# Tuning a minibinder against a Knr4/Smi1-like protein

A tryptophan on a loop is the landmark of this site on a Knr4/Smi1-like domain-containing protein from Burkholderiales. The site also includes a looped-out leucine, a helix-borne methionine and many charged side chains. All structures and binding effects here came from computation, not measurement.

Target sequence: MQLAVRDIADRLLEHRRAGWIGSRPLFKQYAQASGPELAEVESRLGISLPASLVSWLATVGFGDIDEDLSFRAEWFSVVEQGELKSAVLFAQDTLGNFYGYLPVNERIVFFSRSEPGYAFLAQNFREFLEELERRDWRVMNWVESIQLRPYRWAA

Starting binder, 67 residues: MTRKQAAEVVRLLRKVAEHLDEGMLEEARRVAAEIEEFLRENGIDDPDIIRRVRAKIERRFRDYASR

Each variant was built on the current lead and compared with it. Changes always refer to the binder.

## 1. L20V/G23L

Following L20V/G23L, predicted binding was sharply reduced. Binder L20, in helix 1, had no consistent target contact, while G23 in the next loop only grazed target W20. The variant could not be placed reliably, so neither change could be singled out.

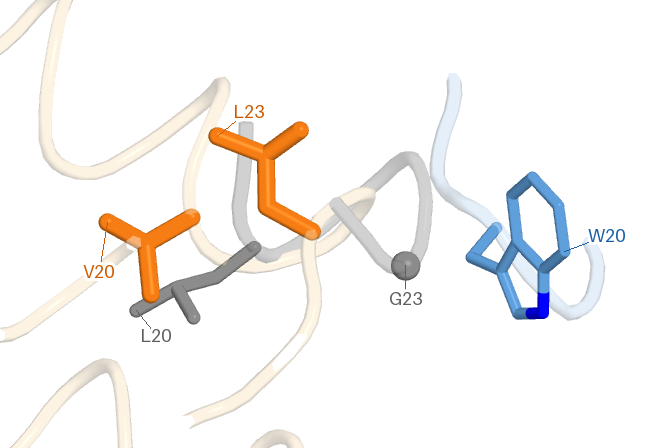
L20V/G23L overlaid on the earlier design's pose, with old side chains gray, new ones orange and target W20 blue. The close-ups each come from a single predicted structure, whose polar contacts are dashed; only those that persist from model to model count as bonds in the text.

## 2. L13F/R14E

L13F/R14E weakened predicted affinity. In helix 1, L13 had brushed target T94, and R14 had paired with target D66 while lying near target R138. Glutamate may have been repelled by D66, but the binding geometry was uncertain and the bulkier F13 could also have been responsible.

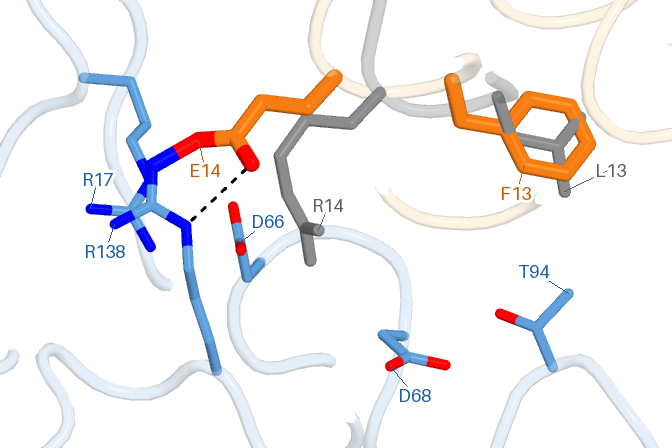
L13F/R14E with target R17, D66, D68, T94 and R138.

## 3. R14H

The computed effect of R14H was strongly favorable, making it the current lead. Histidine gave up the salt bridge to target D66, but hydrogen-bonded to its backbone and rested against both D66 and target R138. A mostly neutral ring probably suited this spot between opposite charges, since it avoided arginine's repulsion from R138.

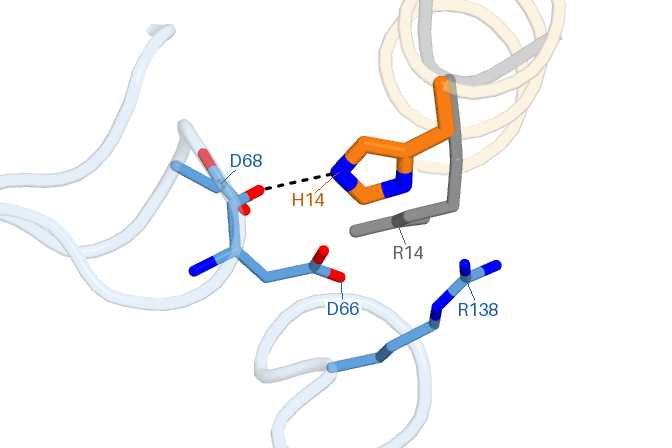
R14H with target D66, D68 and R138.

## 4. M1F/L13S

With M1F/L13S, modelled binding weakened greatly. The N-terminal phenylalanine kept methionine's contact with target S114 and reached target L95, while S13 lost the light touch on target T94. Binder V10 left L95, and E18 lost its salt bridge to target R138. The ring may have displaced helix 1, or serine may have supported it less well than leucine.

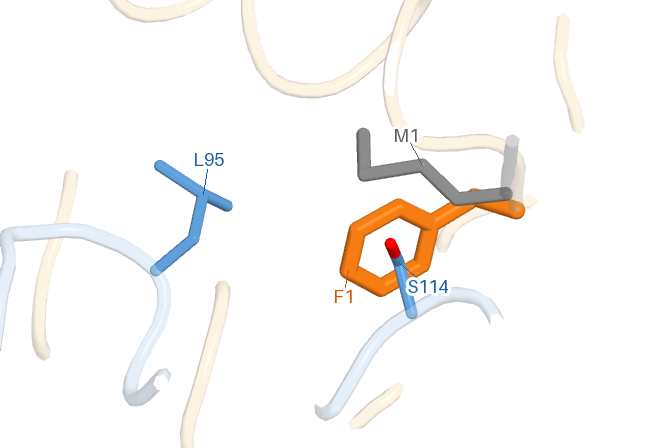
M1F with target L95 and S114.

## 5. A7L/R60T

Predicted binding fell steeply after A7L/R60T. Leucine in helix 1 lay against target E144 just as alanine had, while threonine in helix 3 forfeited arginine's salt bridge to target E67. Binder V10 also came off target L95. Crowding at position 7 and the lost charge pair were both plausible causes.

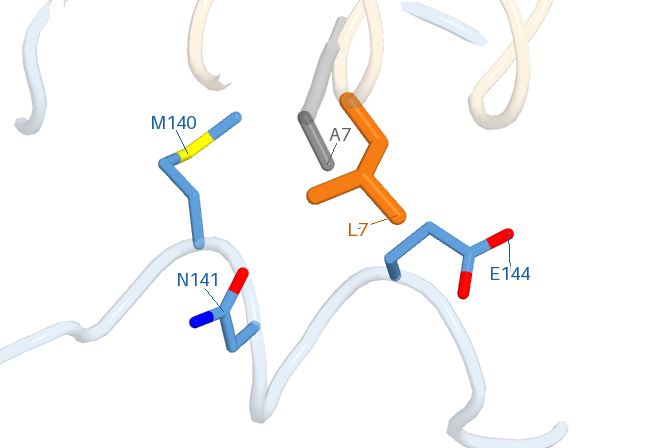
A7L with target M140, N141 and E144.

## 6. R3V/E22D

R3V/E22D improved predicted affinity and became the current lead, retaining H14. At the start of helix 1, valine gave up arginine's salt bridge to target E115 but kept the backbone hydrogen bond, nestling against target F110, V143 and E144. At the helix's other end, D22 hydrogen-bonded to the backbone of target W20, which glutamate had only skimmed.

Binder A7 also gained contact with target M140. A compact hydrophobe in a greasy patch and a shorter, better-placed acid could each have helped.

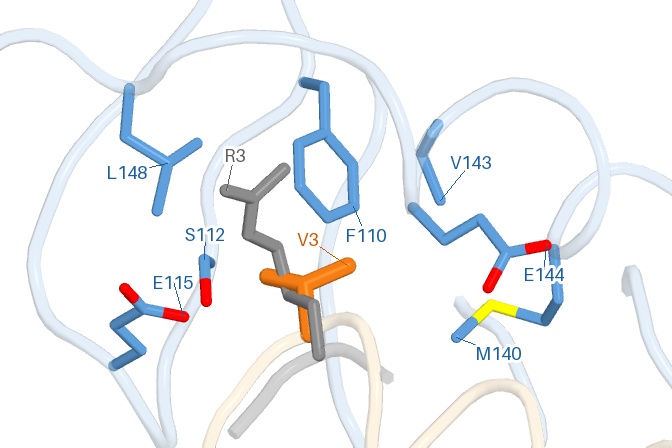
R3V with target F110, S112, E115, M140, V143, E144 and L148.

## 7. V10R

V10R was computed to be highly unfavorable. Valine had sat midway along helix 1 against target D68 and M140, and the variant had no dependable bound position. Despite the nearby acid, arginine's broad guanidinium group may not have fitted there.

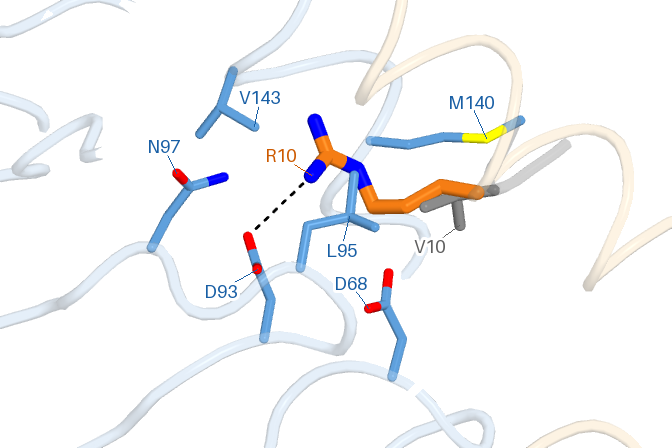
V10R with target D68, D93, L95, N97, M140 and V143.

## 8. G23A

With G23A, expected binding dropped heavily. The glycine had made only glancing contact with target I21, yet adding a methyl group left the complex unresolved. Glycine can adopt backbone angles that other residues resist, so it probably shaped the turn after helix 1. That would also fit variant 1.

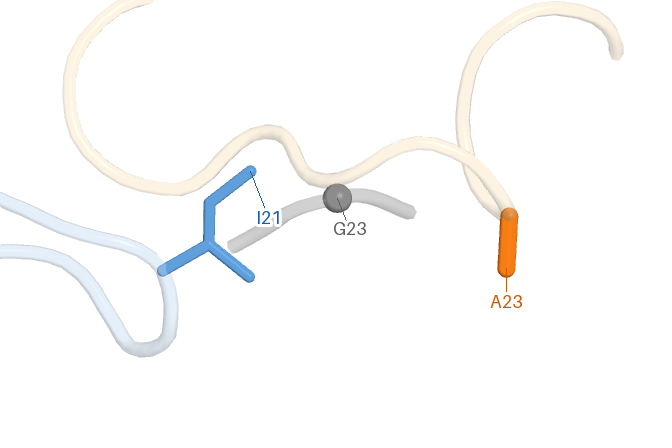
G23A overlaid on the earlier design's pose, with target I21.

## 9. R11N/K56A

Following R11N/K56A, predicted binding was enhanced, and both changes joined the current lead. In helix 1, R11 had hydrogen-bonded to target N141 and paired with target E144, whereas asparagine just brushed N141. In helix 3, alanine lost lysine's hydrogen bond to the target E67 backbone and most of its contact with target T94.

Elsewhere, binder V3 reached target L148, V10 regained target L95, and R59 paired with target D64, although H14 lost its hydrogen bond. Trimming the long side chains may have let the helices settle better.

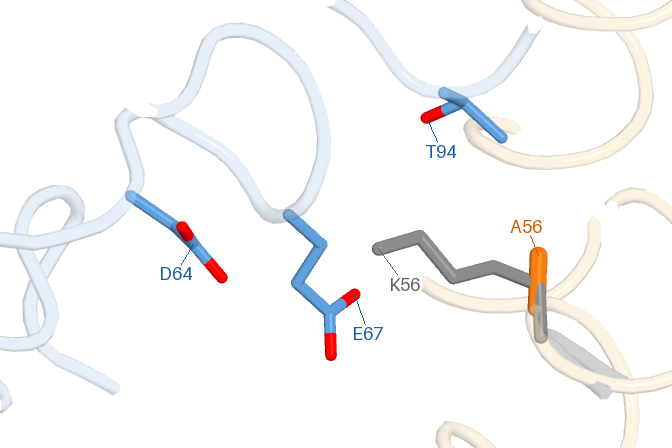
K56A with target D64, E67 and T94.

## 10. D48S

D48S lowered predicted affinity. In helix 3, a salt bridge and close packing with target R113 became just a hydrogen bond, and binder R52 lost its bond to the target T94 backbone. The negative charge probably mattered, especially with R52 sitting close to the like-charged R113.

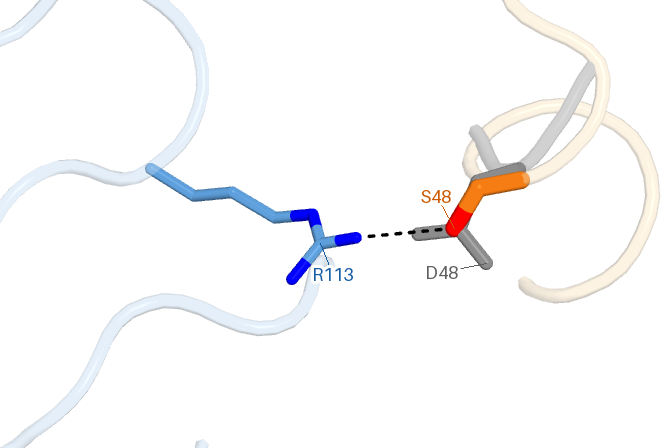
D48S with target R113.

## 11. D22L/A56S

The modelled effect of D22L/A56S was very unfavorable. Leucine's side chain could not replace aspartate's hydrogen bond to the target W20 backbone, and it hardly met the tryptophan. S56, like alanine, only grazed target T94. Binder D21 lost its backbone bond to target I21, and R59 separated from target D64. Position 22 looked the likelier cause, though it was not tested alone.

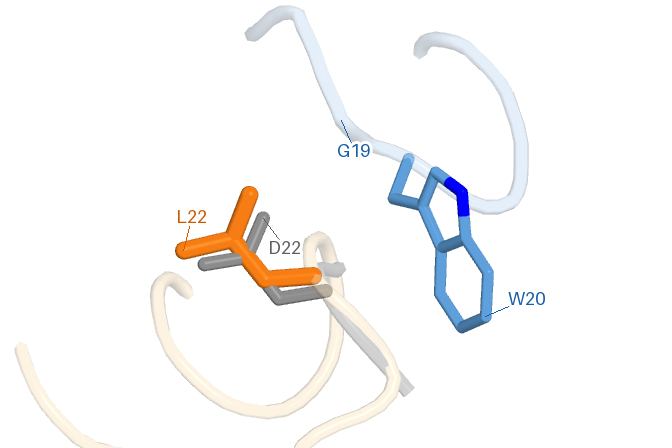
D22L with target G19 and W20.

## 12. A6D/V10K

With A6D/V10K, predicted binding held about steady, and the current lead stayed. In helix 1, D6 hydrogen-bonded to target N97 and S114, where alanine had only skimmed target L95 and M140. K10 kept valine's packing on L95 and M140 and added salt bridges to target D68 and D93.

The cost of burying charges may have offset these gains, and binder V3 also left target V143. Lysine's slimmer tip, or help from D6, might explain the difference from V10R.

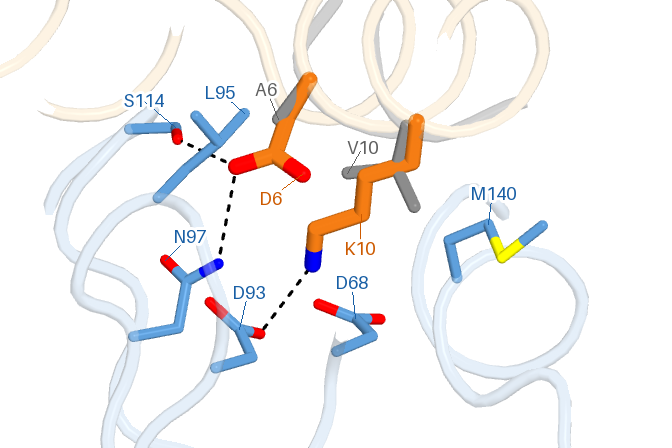
A6D/V10K with target D68, D93, L95, N97, S114 and M140.

## 13. A6L/G23P

After A6L/G23P, computed binding was much poorer. The small residues had lightly touched target L95 and M140 (A6) and target I21 (G23), and no trustworthy arrangement emerged for their replacements. Since even alanine had been costly at 23, proline could have accounted for this, leaving the role of L6 unclear.

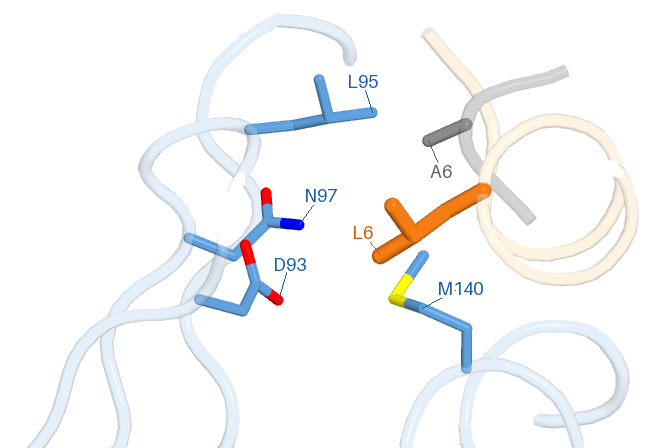
A6L overlaid on the earlier design's pose, with target D93, L95, N97 and M140.

## 14. A6V

A6V alone weakened predicted affinity severely. Valine pressed more firmly than alanine on target L95 and M140, but binder V10 lost L95 and R59 lost target D64. Because aspartate had been accommodated alongside K10, size alone seemed an incomplete explanation. Valine's branching close to the backbone may have shifted the helix.

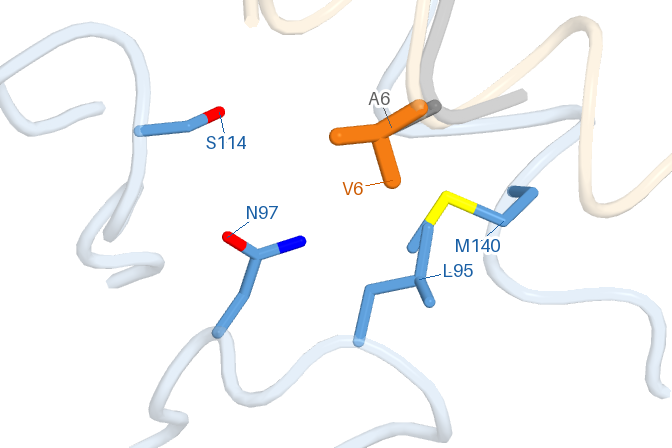
A6V with target L95, N97, S114 and M140.

## 15. R59K

R59K was roughly neutral for predicted binding and was not kept. Lysine in helix 3 lost arginine's salt bridge to target D64 and sat near the like-charged target K28. The contacts did not explain this tolerance, though they suggested the bridge itself contributed little.

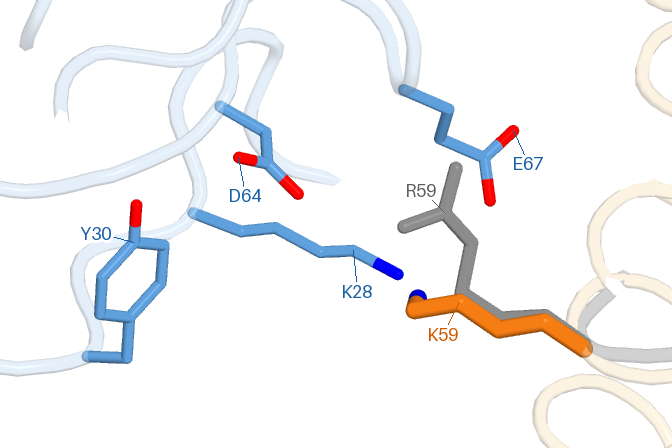
R59K with target K28, Y30, D64 and E67.

## 16. V3I/R52S

With V3I/R52S, expected binding weakened drastically. Isoleucine kept target F110 and the E115 backbone bond but traded target V143 and L148 for E144. In helix 3, R52 had hydrogen-bonded to target Q92 and the T94 backbone while lying on L95, whereas serine scarcely reached T94.

Binder D21 also lost its backbone bonds to target W20 and I21. Removing arginine looked the more damaging change, but the two were never separated.

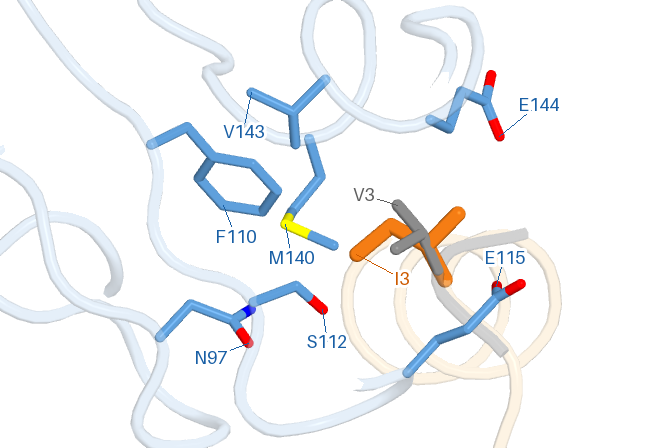
V3I with target N97, F110, S112, E115, M140, V143 and E144.

## The best design and what the target wants

Variant 9 was best overall. It carried R3V, R11N, R14H, E22D and K56A, with a confidently modelled interface and far better predicted binding than the start.

Final binder: MTVKQAAEVVNLLHKVAEHLDDGMLEEARRVAAEIEEFLRENGIDDPDIIRRVRAAIERRFRDYASR

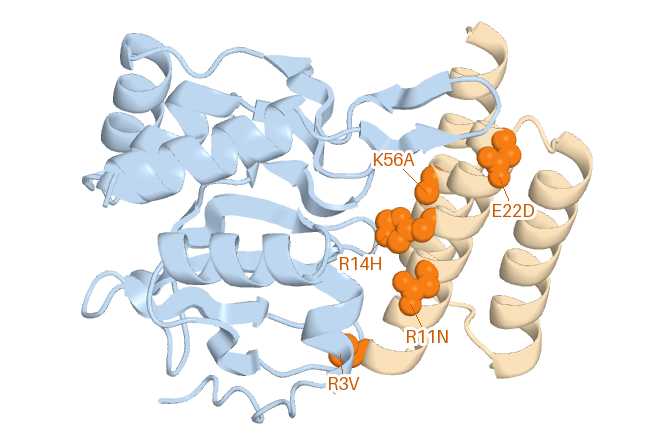
The final complex, with the target pale blue, the binder pale orange and side chains that differ from the start as orange spheres.

Along helix 1, the predictions favor compact nonpolar residues: V3 against target F110, V143 and L148, A7 against target M140 and E144, and V10 against target L95 and M140, with alanine at 6. Histidine suits position 14, between target D66 and R138, and gave the clearest gain from a single change. At the helix end, they favor D21 and D22 bonding to the backbone of the target's W20 loop, followed by glycine at 23.

Around helix 3, they favor acids at 46 and 48 facing target R113, and keeping R52 for target Q92, T94 and L95 and R60 for target E67. The evidence for those arginines came only from paired changes. Shorter residues at 11 and 56 were favored together, and 59 accepted either arginine or lysine.

The predictions argue against replacing G23, putting valine at 6 or arginine at 10, and removing the charge at 48. Extra salt bridges are no guarantee of progress on this target, since every predicted improvement here gave up a salt bridge at a changed position.